The starting design is a 94-residue minibinder with three helices, set against the DNA polymerase III delta subunit-like C-terminal domain-containing protein of a Clostridiales bacterium.

Target: MYKFFRNIYIVNICIKDNLENSIALILKLKQNQTFLINKYIKIAKMFGEKKLKYILNELNEIDEMYKQGDENANYRLKNLIVLI

Starting design: NNLGELLSEAEIQKDMEQKVKRYQEKAKHMKSPRYKKMAERAIKLLKKLVEKMGRGEASFADLILMLKTIPRIIMIFTADELGDENYNDADLPD

Modelled complex:
Amino acid sequence: MYKFFRNIYIVNICIKDNLENSIALILKLKQNQTFLINKYIKIAKMFGEKKLKYILNELNEIDEMYKQGDENANYRLKNLIVLI
Amino acid sequence: NNLGELLSEAEIQKDMEQKVKRYQEKAKHMKSPRYKKMAERAIKLLKKLVEKMGRGEASFADLILMLKTIPRIIMIFTADELGDENYNDADLPD
Repeated sequence: MYKFFRNIYIVNICIKDNLENSIALILKLKQNQTFLINKYIKIAKMFGEKKLKYILNELNEIDEMYKQGDENANYRLKNLIVLI
Repeated sequence: NNLGELLSEAEIQKDMEQKVKRYQEKAKHMKSPRYKKMAERAIKLLKKLVEKMGRGEASFADLILMLKTIPRIIMIFTADELGDENYNDADLPD
């Protein structure tokens, strides 16, 4: 799930830097995967950079909490799911 | 705008039930019968998981499945809106 949001975040950055023509290269998409680009662009615009950055950081923190047996991992994950 | 604000368990449940209803309503207006069926199956799974969460029975694995299911629904909706005839659930990255 992290990879999906990471790809969307990268697409958001590409849009801002006028690198839309480079998205396939940057994401290492195969030629039969280029149909994903327009969907990723639309989703990146829906979420925005601030929300995407928060989602990625939160996913990392929740993963760390779960690995450490932190009881609050479930609660934090529920809050993240609501946001998405 | 309130990123990082944590909700009570009751607020989480209410908001997730509303999200399911919004997805169900959006599915009613989908253009492609194929994508509509795909979305309805994924929304049904999400609804089942939200009900399980409301009973206090959702494991961490159930919550991860919820987290995976929402982007799947969003991608199906997006494919329908763009008129993309080639999208499959297997195309979503891990």

The binder's third helix lays hydrophobic side chains across the target's L77, I81, F4 and I43. Its opening loop and first helix reach the target's Y54, Y75 and V82, and its tail lies by F35 and K39. All structures and binding outcomes here are computed, and none is measured. Changed positions always belong to the binder, and the residues they touch belong to the target.

## Design 1

The changes are L to N at position 3, G to V at 4 and F to A at 60. L3 rests on K50, K51, Y54 and L83, G4 grazes Y54, and F60 covers I62, Y66, N74 and L77. Predicted binding holds steady, so the start remains the current lead. N3 finds no stable partner and A60 keeps only Y66, though V4 packing on Y54 may compensate.

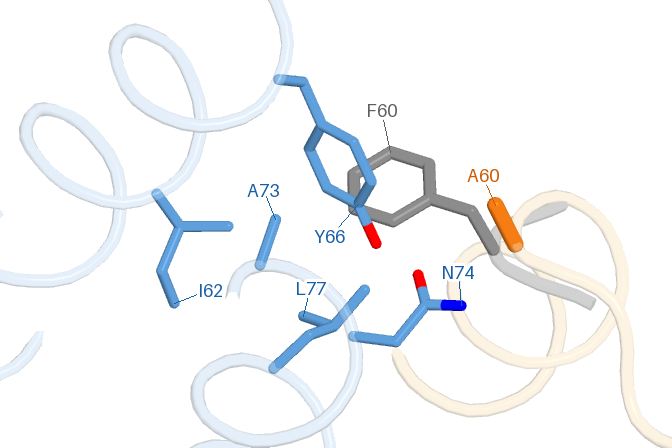
F to A at position 60 beside the target's I62, Y66, A73, N74 and L77, with the old side chain gray, the new orange and target residues blue. These views use one predicted model apiece and draw its polar contacts as dashes; the text follows the consensus of the predictions, so the two can differ.

## Design 2

This design changes L to M at position 3, K to M at 19 and E to D at 81. Beforehand, L3 sits by Y54, K19 hydrogen-bonds to the V82 backbone, and E81 forms a salt bridge with K42. No real shift in binding is predicted, and the lead stays. M3 and D81 preserve the old interactions, while M19 gives up the hydrogen bond.

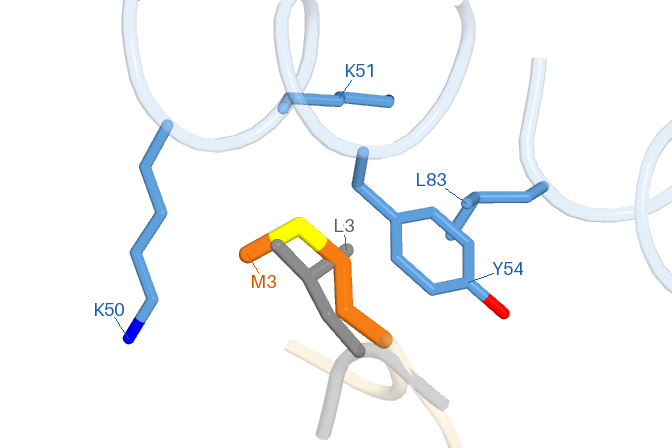
L to M at position 3, with the target's K50, K51, Y54 and L83.

## Design 3

E to S at position 9 replaces a salt-bridge partner of K78, and N to H at 86 replaces a residue that skims F35. Binding is predicted to stay level, and neither change is kept. S9 has no lasting contact, while H86 packs on F35. The bridge may be dispensable, or the new ring may offset its loss.

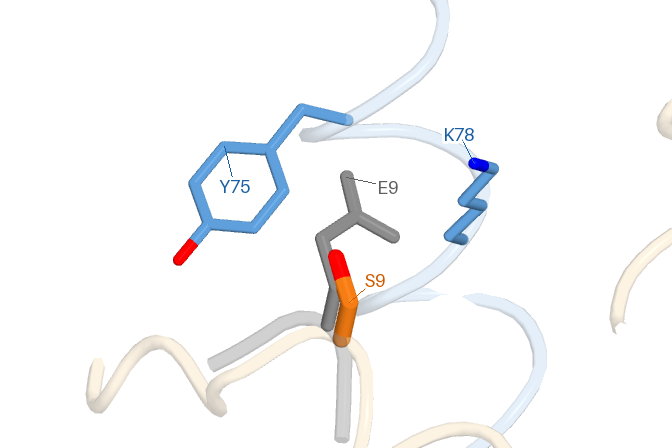
E to S at position 9, near the target's Y75 and K78.

## Design 4

The third helix takes L to N at position 63, P to F at 71 and L to D at 82. L63 touches N74, L77, K78 and I81; P71 touches M1, F4 and F5; and L82 touches N38, K39 and K42. The combination is predicted to diminish binding and is dropped. N63 hydrogen-bonds to N74 but leaves I81, F71 additionally reaches I84, and D82 trades its packing for a salt bridge with K42. The polar gains may not repay the lost hydrophobic contact.

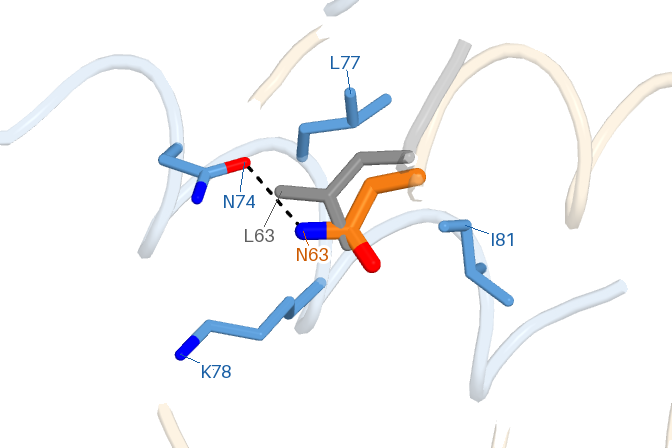
L to N at position 63, among the target's N74, L77, K78 and I81.

## Design 5

L to M at position 3, on the Y54 patch, joins P to G at 71, which lies against M1, F4 and F5. The pair is predicted to boost binding and becomes the current lead. M3 keeps leucine's partners, and G71 hardly reaches M1. Removing a mid-helix proline might ease strain, but the contacts do not explain the gain.

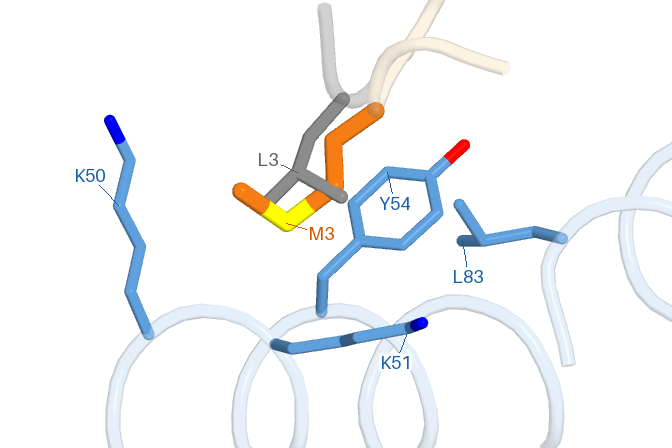
L to M at position 3, facing the target's K50, K51, Y54 and L83.

## Design 6

Here the changes are N to P at position 1, K to M at 19 and L to F at 92. N1 brushes L83, K19 packs on V82 and hydrogen-bonds to its backbone, and L92 touches F4. A boost in binding is predicted, and all three carry forward into a new lead. P1 and M19 rest on V82, F92 spans M1 and F4, and the binder's L67 gains F5 and I84. Broader hydrophobic coverage is a plausible cause, though no change is tested alone.

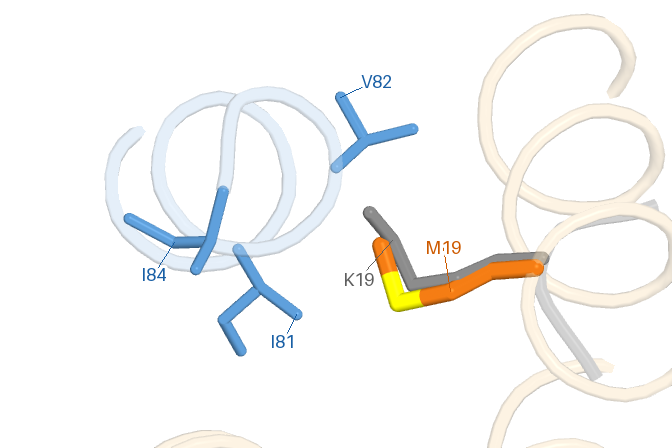
K to M at position 19, beside the target's I81, V82 and I84.

## Design 7

E to V at position 9 alters the partner of K78, and A to L at 79 enlarges a residue just touching K39. This is predicted to diminish binding sharply, so the lead stands. V9 loses the salt bridge. L79 packs on K39, while the binder's M75 loses K39 and its I74 loses I43. Since design 3 tolerates losing the bridge, crowding by L79 is a reasonable suspect.

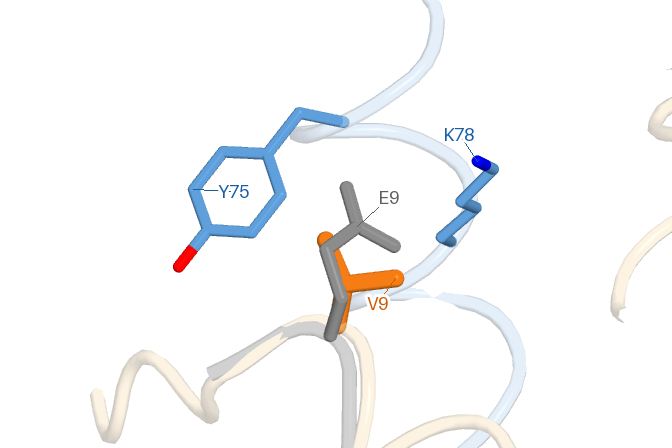
E to V at position 9, with the target's Y75 and K78.

## Design 8

This design combines F to W at position 60, D to Y at 84 and P to V at 93. F60 fills the patch around Y66, D84 pairs with K39, and P93 lies on K3 and F4. Predicted binding falls steeply, and the design is set aside. W60 loses N74, Y84 swaps the salt bridge for packing and a hydrogen bond to the F35 backbone, and V93 makes only glancing contact. A poorly seated tail or the bulkier W60 could be responsible.

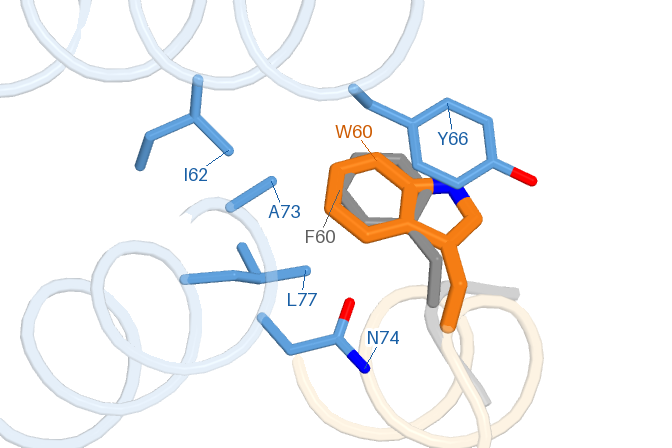
F to W at position 60, against the target's I62, Y66, A73, N74 and L77.

## Design 9

The changes are M to F at position 53, L to F at 63 and L to A at 67. M53 touches K78, L63 lies over L77 and its neighbors, and L67 reaches M1, F5, I81 and I84. Together they are predicted to diminish binding and are discarded. F53 keeps K78, F63 loses N74, and A67 retains only M1. Alanine probably leaves a gap in this hydrophobic center.

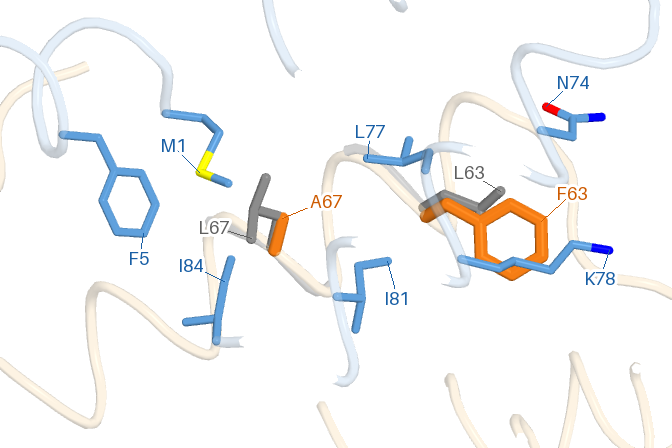
L to F at position 63 and L to A at 67, with the target's M1, F5, N74, L77, K78, I81 and I84.

## Design 10

P to N at position 1 and G to P at 71 restore starting residues where P1 touches V82 and G71 grazes M1 and F4. Binding is predicted to be much the same, and the lead is retained. N1 only skims L83, while P71 regains M1, F4 and F5. Unless these effects cancel, neither P1 nor G71 seems essential, which weakens the strain explanation for design 5.

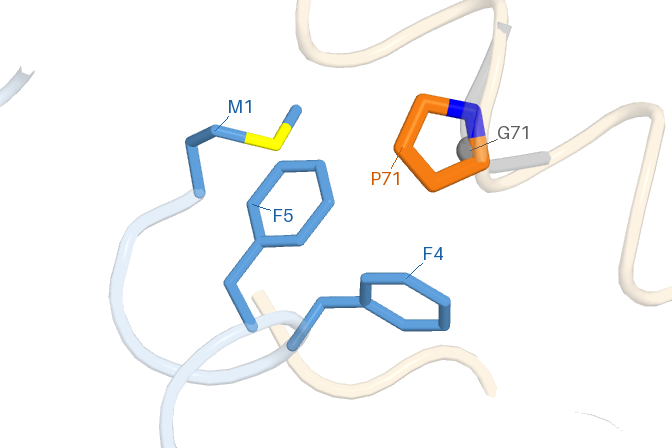
G to P at position 71, by the target's M1, F4 and F5.

## Design 11

Next come L to N at position 82, Y to V at 87 and D to Y at 94. L82 packs on N38, K39 and K42, Y87 covers F35, L36 and K39, and D94 lightly touches M1 and K3. The prediction is for greatly diminished binding, so none is kept. N82 and Y94 make little contact, and V87 holds only F35. Lost packing around K39 likely matters, as lysine's long carbon stem offers a nonpolar surface.

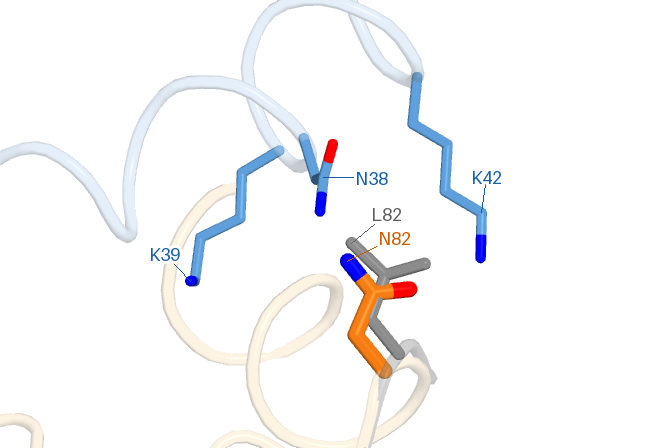
L to N at position 82, near the target's N38, K39 and K42.

## Design 12

P to D at position 1, on V82, accompanies L to N at 63, on N74, L77, K78 and I81. Predicted binding scarcely moves, and the lead stays. D1 has no regular partner, while N63 again exchanges I81 for a hydrogen bond to N74. That tolerance suggests the decline in design 4 owes more to position 71 or 82.

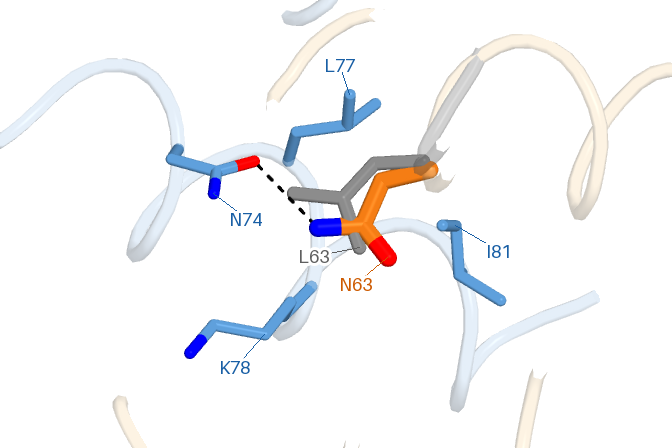
L to N at position 63, alongside the target's N74, L77, K78 and I81.

## Design 13

This design makes E to K at position 9, G to D at 71 and D to E at 84. E9 and D84 pair with K78 and K39, while G71 sits close to M1 and F4. The set is predicted to diminish binding severely and is rejected. No reliable bound arrangement emerges, so the new contacts are unknown. K9 might repel K78, and D71 might bury a charge against nonpolar residues.

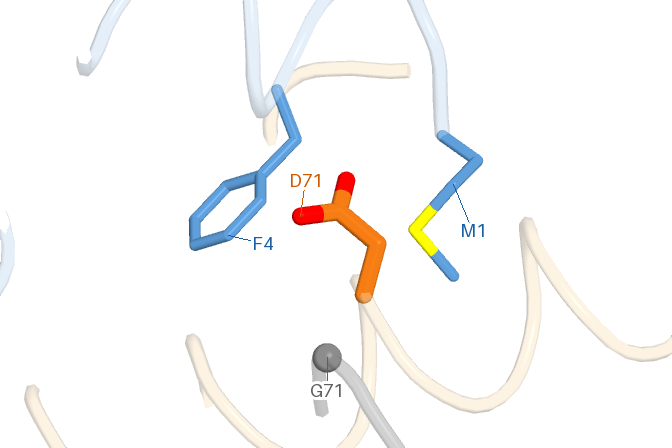
G to D at position 71, with the target's M1 and F4.

## Design 14

The changes are M to Y at position 3, L to D at 6 and P to M at 93. M3 occupies the Y54 patch, L6 touches Y75 and N79, and P93 lies on K3 and F4. A large loss of binding is predicted, leaving the lead in place. Y3 loses K50 and L83, D6 loses N79, and M93 just grazes F4. Both ends of the binder seem to loosen, and as in design 8, the tail may miss proline's rigidity.

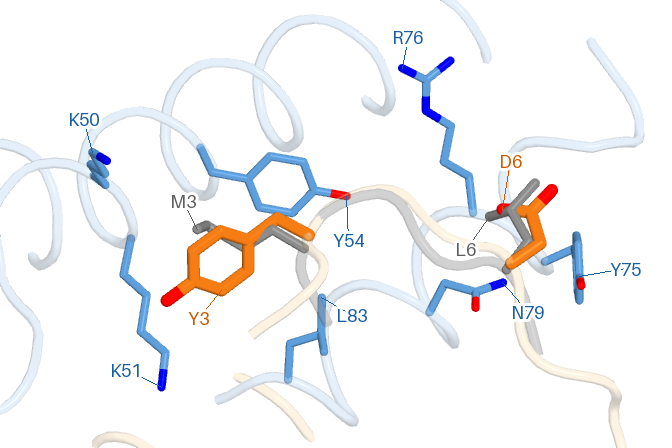
M to Y at position 3 and L to D at 6, with the target's K50, K51, Y54, Y75, R76, N79 and L83.

## Design 15

L to R at position 6, on Y75 and N79, comes with L to F at 82, on N38, K39 and K42. The predicted effect on binding is neutral, and neither carries forward. R6 keeps N79 despite approaching the like-charged R76. F82 keeps leucine's partners, suggesting that either large hydrophobic side chain fits.

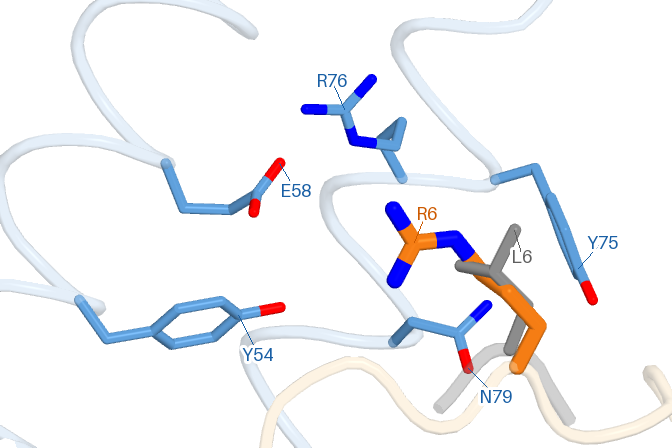
L to R at position 6, near the target's Y54, E58, Y75, R76 and N79.

## Design 16

Now L to K at position 6 is paired with L to F at 82, where the leucines touch Y75 and N79, and N38, K39 and K42, respectively. Binding is again predicted to hold level, and the lead stands. F82 packs as before, while K6 hardly meets Y75 or N79, so close packing at position 6 appears optional.

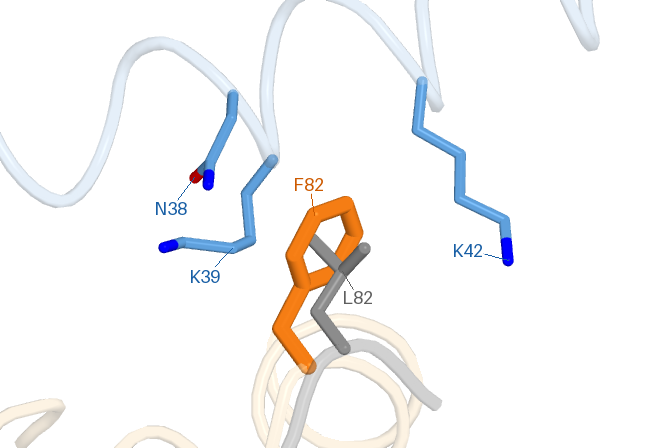
L to F at position 82, against the target's N38, K39 and K42.

## Design 17

This design has M to W at position 3, L to K at 6 and N to L at 86. M3 lies on the Y54 patch, L6 on Y75 and N79, and N86 on F35. Predicted binding is essentially unchanged, so the lead remains. W3 keeps methionine's partners and adds a backbone hydrogen bond to Y54, L86 keeps F35, and K6 nears the positive R76. Small gains and costs may balance.

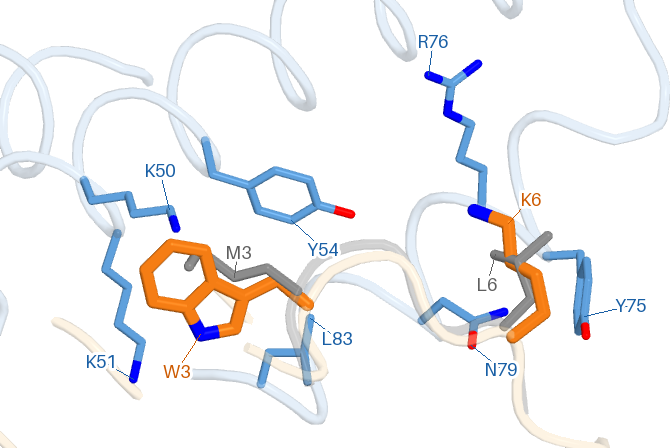
M to W at position 3 and L to K at 6, with the target's K50, K51, Y54, Y75, R76, N79 and L83.

## What the target wants

Design 6 is the best overall, with a confidently modelled interface and a predicted boost in binding over the start. It carries P1, M3, M19, G71 and F92.

Final design: PNMGELLSEAEIQKDMEQMVKRYQEKAKHMKSPRYKKMAERAIKLLKKLVEKMGRGEASFADLILMLKTIGRIIMIFTADELGDENYNDADFPD

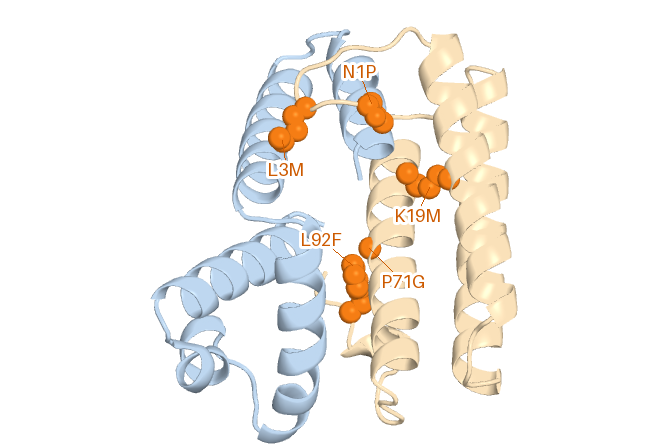
The whole final complex, with the target pale blue, the binder pale orange and side chains that differ from the start as orange spheres.

The predictions favor a hydrophobic face on the binder's third helix: L67 against the target's M1, F5, I81 and I84, I74 and M75 over I43, and leucine or phenylalanine at 82 along K39 and K42. They also favor a close-fitting tail, with Y87 on F35 and L36, and F92 and P93 on F4. Acidic residues at binder positions 9, 81 and 84 complement the target's K78, K42 and K39, although the first seems optional. Positions 1, 3, 6 and 63 accept some variety.

Most of what to avoid is inferred from grouped changes. The predictions disfavor designs that shrink binder position 67 or 87, enlarge 60 or 79, put a small polar residue at 82, or replace P93 or D84. They also disfavor those with aspartate at 6 or 71, or with lysine at 9 facing the target's K78.